# Side-chain changes in a minibinder against ribosomal protein uL23

The binder covered a largely hydrophobic surface, edged with charged side chains, on uL23, a protein of the bacterial large ribosomal subunit.

Target sequence: MKSAYDVIIRPIVTEASTDQMALNKYTFEVSPRANKVEIRNAIEEIFKVHVTKVNTLWRPSKEKRRGMVVGRTTRRKKAIVTLAPGESIDIFEGV

Starting binder, 83 residues: SAEERLREIERKIREIRSPEDIMDLLQRLVRLKKRVDDRRHRRRIYDLARYLVEYYGREFGVNFRWVLEFLERVERKWRRRHQ

Here is the predicted structure of the unmutated complex.
């Protein structure tokens, strides 16, 4: 069974994603293998909130160097989750 | 009081059995930090968070370092207002 913490990798905090918090939207980097249902369940489990919508987007893979060898990592996936009205994720308040 | 809540968190560290327990304690520390202006308590909050992320994160195979990065950013904003 995949852990919620395998699904949700980290929050993405940018000026744009911070602005979206006013619309109850929170942005995360997620496992590239995770589907919207898995992402919703993970966020609800981790943060004890209700998610009404999940949007996913693919991001360009990072170039990876090891000495003189260049490779590419797995594609990165980002999710924008929308919370039920009146709910928020405490840990991000005050950013 | 902040001292009582910190001691409670320290006791609960002994009871960590899962990544969920780690995240719960980290969230408690973040909430407490929002209510504390004493520099000594704020440092102790960060040190406990660092211990949870680095030691227990490794023990349970999870990476919660992003919580430390967030706390550092919040602390820099706090220092500007109080310095």
């Amino acid at each position: 069974m995949k852990s919620a913490y395998d699904v949700i990798i980290r929050p993405i905090v940018t000026e744009a994603s911070t602005d979206q918090m006013a619309l109850n939207k929170y942005t995360f980097e997620v496992s590239p293998r995770a589907n919207k249902v898995e992402i919703r369940n993970a966020i609800e489990e981790i943060f004890k909130v209700h998610v009404t919508k999940v949007n996913t987007l693919w991001r360009p893979s990072k170039e990876k160097r090891r000495g003189m060898v260049v490779g590419r990592t797995t594609r990165r996936k980002k999710a924008i989750v929308t919370l039920a009205p009146g709910e928020s994720i405490d840990i991000f308040e005050g950013v | 009081s902040a001292e009582e809540r910190l001691r409670e968190i320290e006791r609960k560290i002994r009871e960590i059995r899962s990544p969920e327990d780690i995240m719960d304690l980290l969230q408690r520390l973040v909430r407490l930090k929002k209510r504390v202006d004493d520099r000594r308590h704020r440092r102790r909050i960060y040190d406990l968070a660092r211990y949870l992320v680095e030691y227990y994160g490794r023990e349970f195979g999870v990476n919660f370092r992003w919580v430390l990065e967030f706390l550092e950013r919040v602390e820099r904003k706090w220092r500007r207002r109080h310095q």

The binder's second and fourth helices and a loop lay across target Tyr5, Pro11, Ile91 and Phe92. All structures and binding effects described here were computed, and none was measured. Each mutant was built on and compared with the template, the best design up to that point.

## K34H/W66L/F70T

This mutant was predicted to bind far more weakly. In the template, Lys34 hydrogen-bonded to the target backbone, while Trp66 and Phe70 both rested on target Ile91 and Phe92. The mutant could not be placed reliably; lost aromatic bulk may have contributed, but no change was isolated.

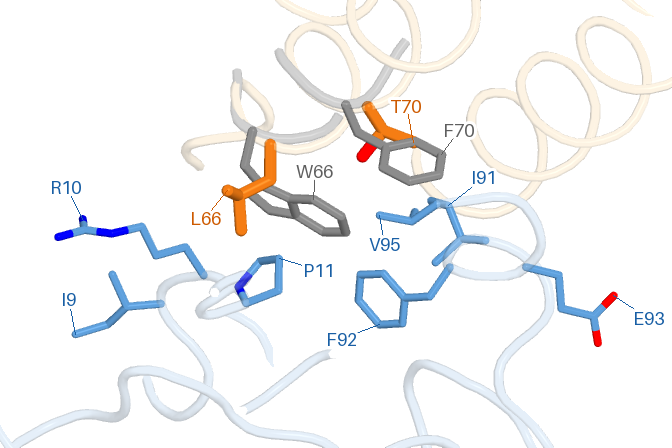
W66L and F70T laid onto the template's pose near target Pro11, Ile91 and Phe92, with old side chains gray, new ones orange and target residues blue. Only one of the repeated predictions is pictured each time, with dashes for its possible hydrogen bonds; some don't hold up in repeat predictions, and the text doesn't count them.

## K34L/F64I/R73K

Predicted binding was much weaker, with no dependable pose. Leucine cannot make the side-chain hydrogen bonds that binder Lys34 gave to target Asp90 and Glu93. That was only one possible cause, since binder Phe64 had also lain against target Tyr5, and Arg73 had grazed target Val13.

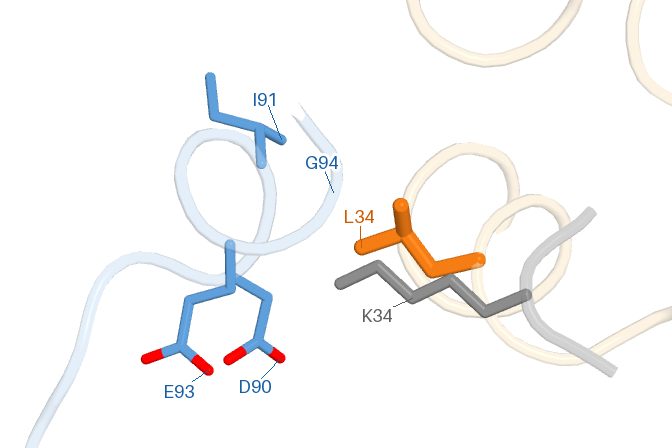
K34L beside target Asp90, Ile91 and Glu93.

## V62I

Isoleucine left predicted binding about the same, and the template was kept. The extra carbon turned this loop residue's glancing contact with target Tyr5 into fuller packing, but binder Trp66 lost contact with target Arg10, perhaps offsetting the gain.

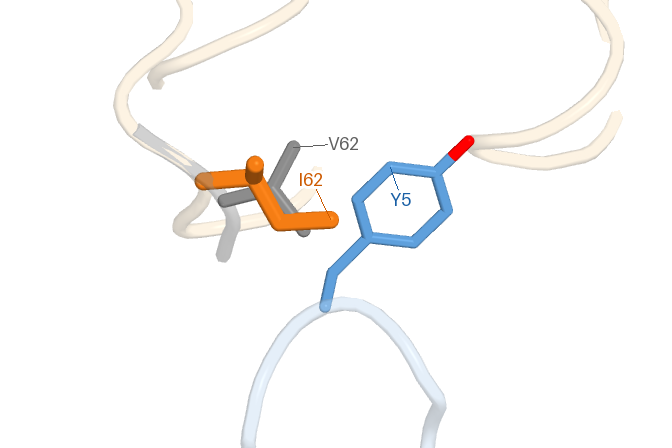
V62I beside target Tyr5.

## F64Y

With tyrosine in the loop, the binder was predicted to bind more weakly. Its Phe64 had packed against target Tyr5, where an added hydroxyl may have been hard to accommodate, though the mutant's placement was too uncertain to tell.

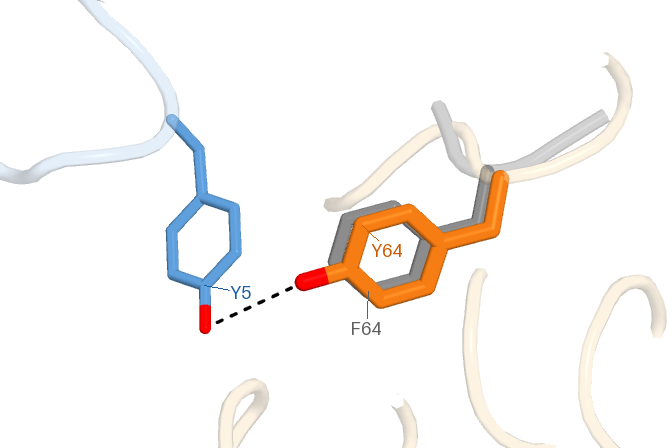
F64Y beside target Tyr5.

## Q27W/K34N/V74S

These changes brought a large drop in predicted binding and left the pose unresolved. Bulky tryptophan replaced a glutamine that brushed target Ile46 and Ile91, asparagine shortened the hydrogen-bond donor at binder position 34, and serine replaced a valine with no consistent target contact. Their effects could not be separated.

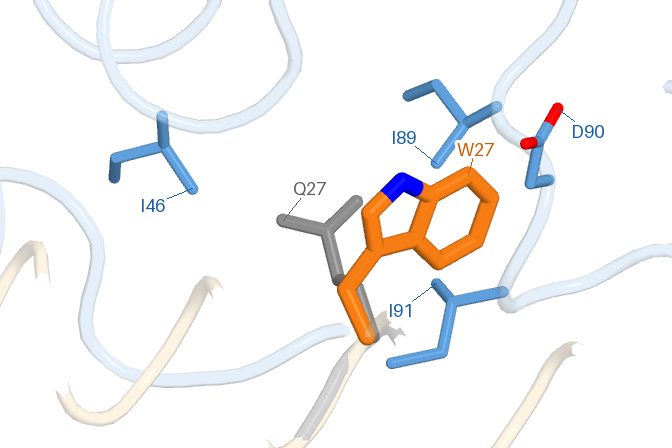
Q27W laid onto the template's pose near target Ile46, Asp90 and Ile91.

## F64L

The leucine mutant was predicted to bind far more tightly and became the template. Like phenylalanine, Leu64 packed against target Tyr5. Elsewhere, binder Gln27 and Lys34 settled against target Ile91, and the lysine gained a hydrogen bond to its backbone. A smaller hydrophobic loop residue may have let the second helix seat better, consistent with the setback from the larger tyrosine. Isoleucine had been tried here only alongside other changes.

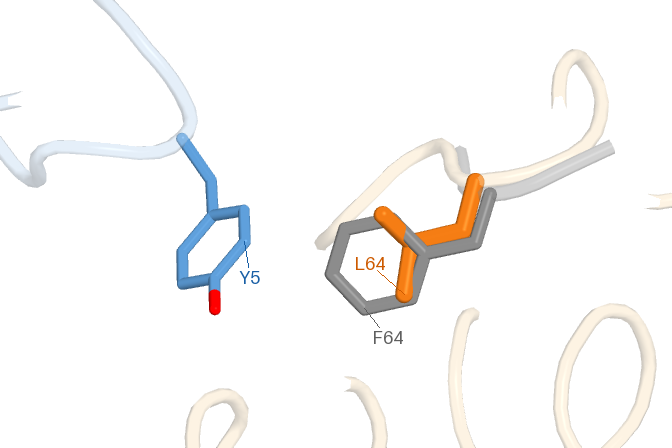
F64L beside target Tyr5.

## V74A

Alanine weakened predicted binding. This fourth-helix position traded a faint contact with target Val95 for packing on target Gly94. Although other contacts formed too, binder Glu20 lost its salt bridge to target Lys48, and binder Lys34 lost its hydrogen bonds to the backbone of target Asp90 and Ile91. Those polar losses may have outweighed the gains.

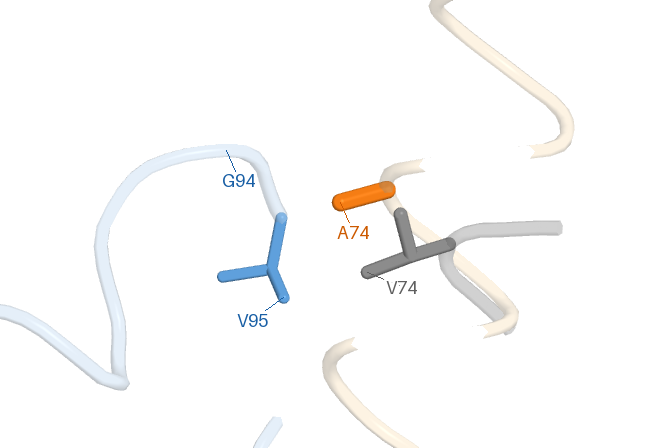
V74A beside target Gly94 and Val95.

## P19D/W66F/V74I

Much weaker binding was predicted, and no trustworthy complex emerged. Aspartate put a charge where binder Pro19 had met target Tyr5, phenylalanine shrank the ring covering target Arg10, Pro11 and Phe92, and isoleucine enlarged a residue near target Val95. Any of these could have contributed.

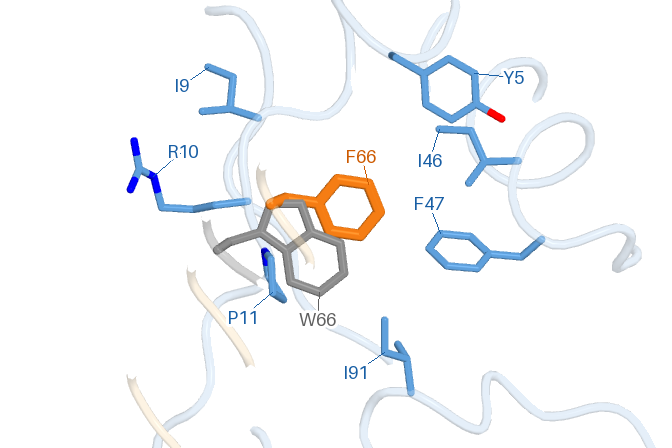
W66F near target Arg10, Pro11, Phe47 and Ile91.

## V30A

Trimming this second-helix valine gave a mutant predicted to bind more weakly. Alanine still reached target Ile91 and also touched Asp90, but binder Lys34 lost its hydrogen bonds to both, and binder Met23 moved from target Tyr5 to Phe47. Valine's bulk may have held the helix at a spacing that suited those bonds.

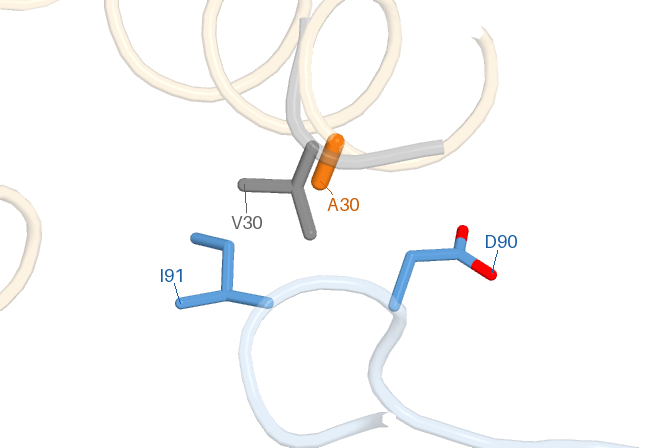
V30A beside target Asp90 and Ile91, with the old binder laid onto the new pose.

## E20D

Predicted binding tightened, and this mutant became the template, carrying F64L with it. Binder Glu20 had formed a salt bridge with target Lys48; the shorter aspartate instead hydrogen-bonded to target Tyr5. Both acids sat near the like charge of target Glu45, so the new bond was a likelier explanation than relief of repulsion.

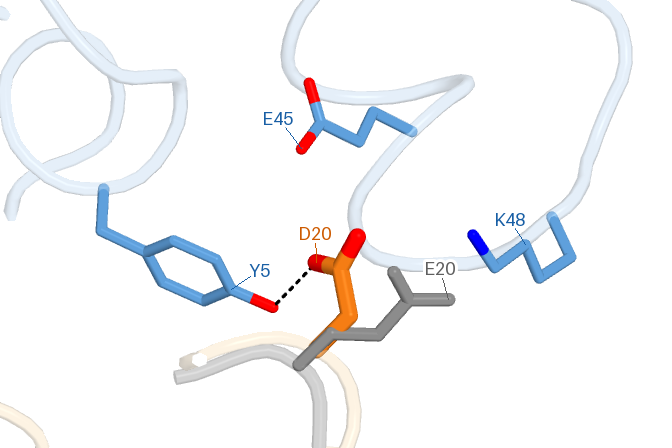
E20D among target Tyr5, Glu45 and Lys48.

## K34M/W66D/K77M

This combination was predicted to bind far more weakly, and its position on the target was uncertain. The methionines removed groups that hydrogen-bonded to the target backbone at Asp90, Ile91, Glu93 and Gly94. Aspartate put a charge where binder Trp66 had covered a mostly hydrophobic patch. Each change was plausibly costly, but none was tested alone.

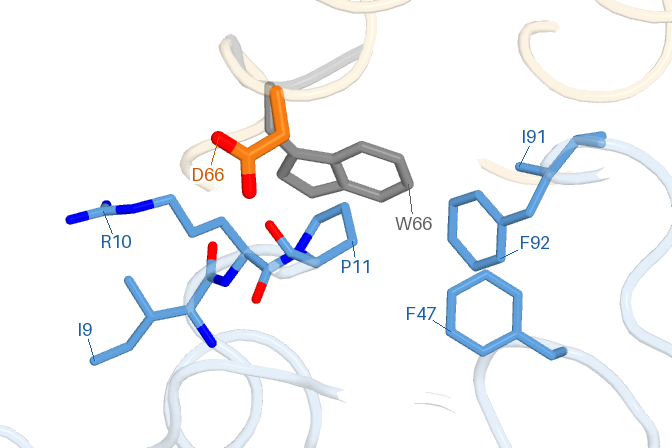
W66D laid onto the template's pose near target Pro11, Phe47, Ile91 and Phe92.

## M23P

Proline sharply weakened predicted binding and yielded no reliable pose. Binder Met23 had lain against target Tyr5 and Ile46. Proline lacks both that reach and a backbone amide hydrogen, so it probably cost packing and distorted the second helix.

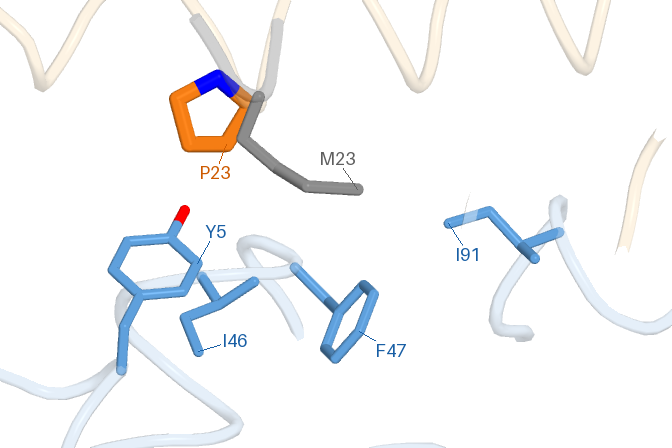
M23P near target Tyr5, Ile46 and Phe47.

## K77Q

This mutant was predicted to bind about as tightly as the template, which stayed in place. Binder Lys77 had packed against target Gly94 and hydrogen-bonded to its backbone, whereas glutamine only skimmed target Val95. That peripheral bond apparently contributed little.

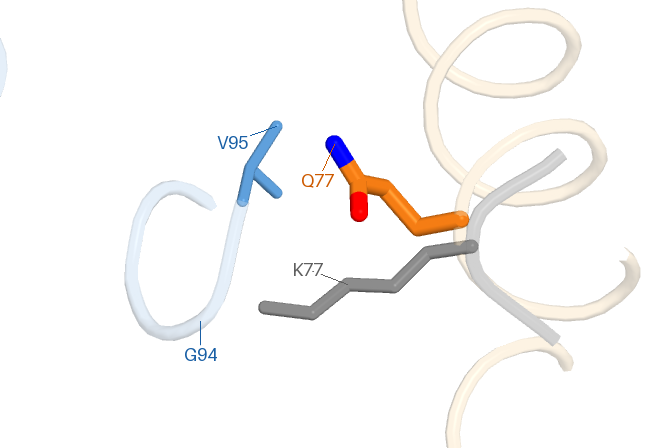
K77Q beside target Gly94 and Val95.

## R31Q

A large loss of predicted binding followed this change. Binder Arg31 had packed against target Asp90 and Ile91 and formed a salt bridge with the aspartate. Neutral glutamine offered only a hydrogen bond to that residue's backbone, and binder Lys34 lost its bond to target Ile91. Arginine's charge and reach probably both mattered.

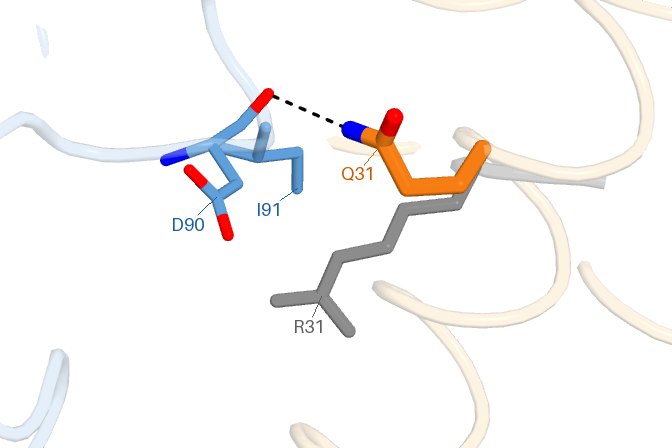
R31Q beside target Asp90 and Ile91.

## P19A

The alanine mutant was predicted to bind more weakly. Both residues packed against target Tyr5, so the contacts did not explain the difference. Proline's rigidity may have helped shape the beginning of the second helix.

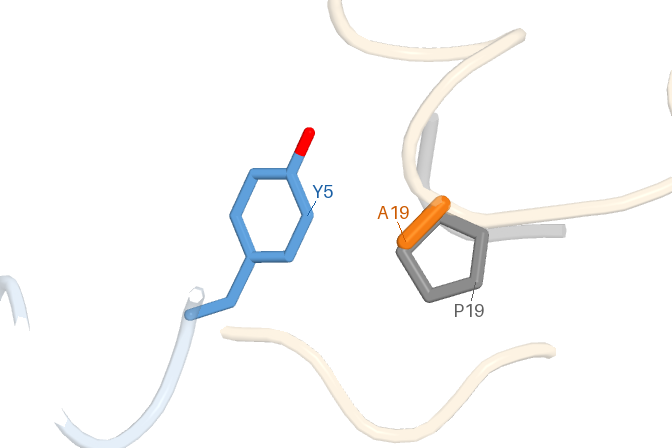
P19A beside target Tyr5.

## V62W

Tryptophan made predicted binding far weaker, with no well-defined pose. Binder Val62 had sat against target Tyr5. Since isoleucine was tolerated on an earlier template, the site seemed to have room for an extra carbon but not a double ring.

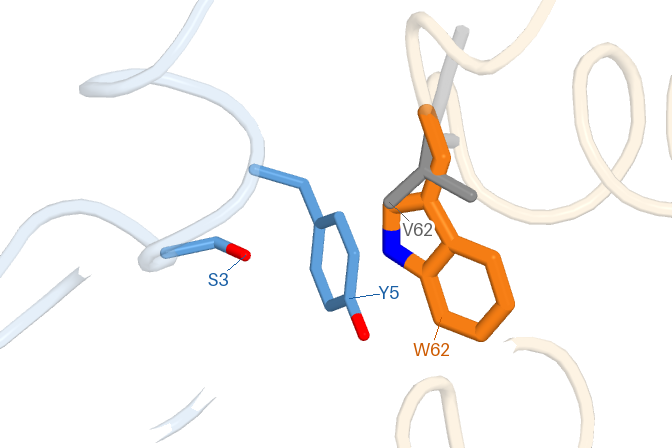
V62W near target Ser3 and Tyr5.

## V67I/F70I/K77R

With these fourth-helix changes, the mutant was predicted to bind more tightly and became the template. Binder Ile67 lightly touched target Ile91, where valine had no lasting contact; Ile70 kept the packing on target Phe92; and Arg77 preserved the packing and backbone bond at target Gly94. Binder Arg73 also gained a hydrogen bond to the backbone of target Val13. The helix may have seated better, but no single change could be credited.

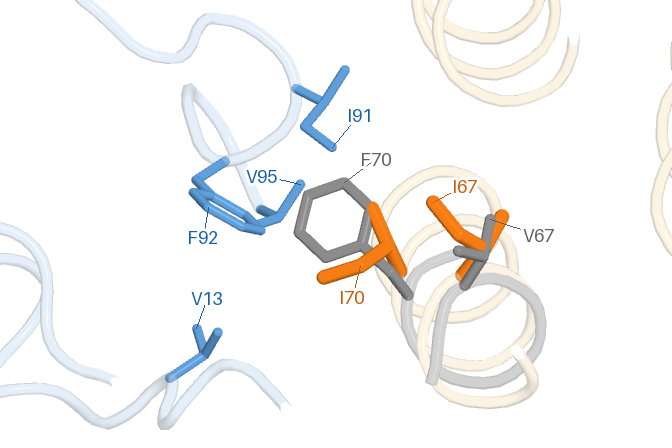
F70I and V67I near target Val13, Ile91, Phe92 and Val95.

## E20D/F64L/V67I/F70I/K77R

The best design of the series carried these changes and was predicted to bind far more tightly than the starting binder. In its confidently modelled interface, binder Asp20 both hydrogen-bonded to target Tyr5 and formed a salt bridge with target Lys48.

Final sequence: SAEERLREIERKIREIRSPDDIMDLLQRLVRLKKRVDDRRHRRRIYDLARYLVEYYGREFGVNLRWILEILERVERRWRRRHQ

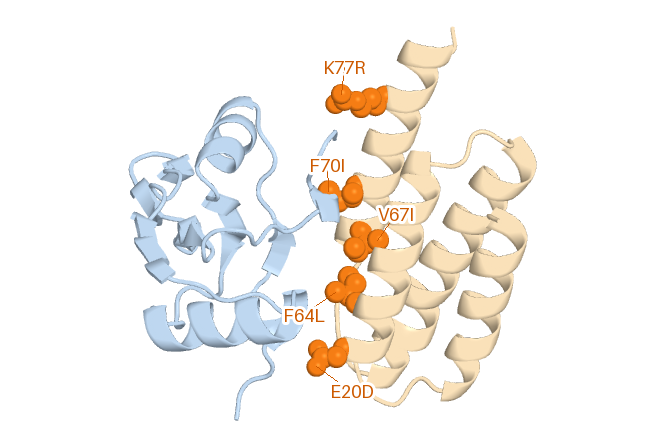
The whole final complex, with the target pale blue, the binder pale orange and side chains that differ from the start as orange spheres.

## What the predictions favored against uL23

Around target Tyr5, the predictions favored nonaromatic hydrophobic packing from binder Pro19, Met23, Val62 and Leu64, with a short acid at position 20. Along target Asp90 to Glu93, they favored valine at binder position 30 and a salt-bridging arginine at 31.

Binder Lys34 supplied hydrogen bonds to the target backbone, and binder Trp66 covered target Arg10, Pro11, Phe47, Ile91 and Phe92. Both looked worth keeping, although they were replaced only in combinations. Isoleucines at binder positions 67 and 70 with arginine at 77 were favored as a set, while position 77 also tolerated glutamine.

The predictions argued against large aromatics at binder positions 62 and 64, proline at 23, neutral glutamine at 31, and trimming positions 19, 30 or 74 to alanine. New packing did not ensure tighter predicted binding, particularly when hydrogen bonds to the target backbone were lost in exchange.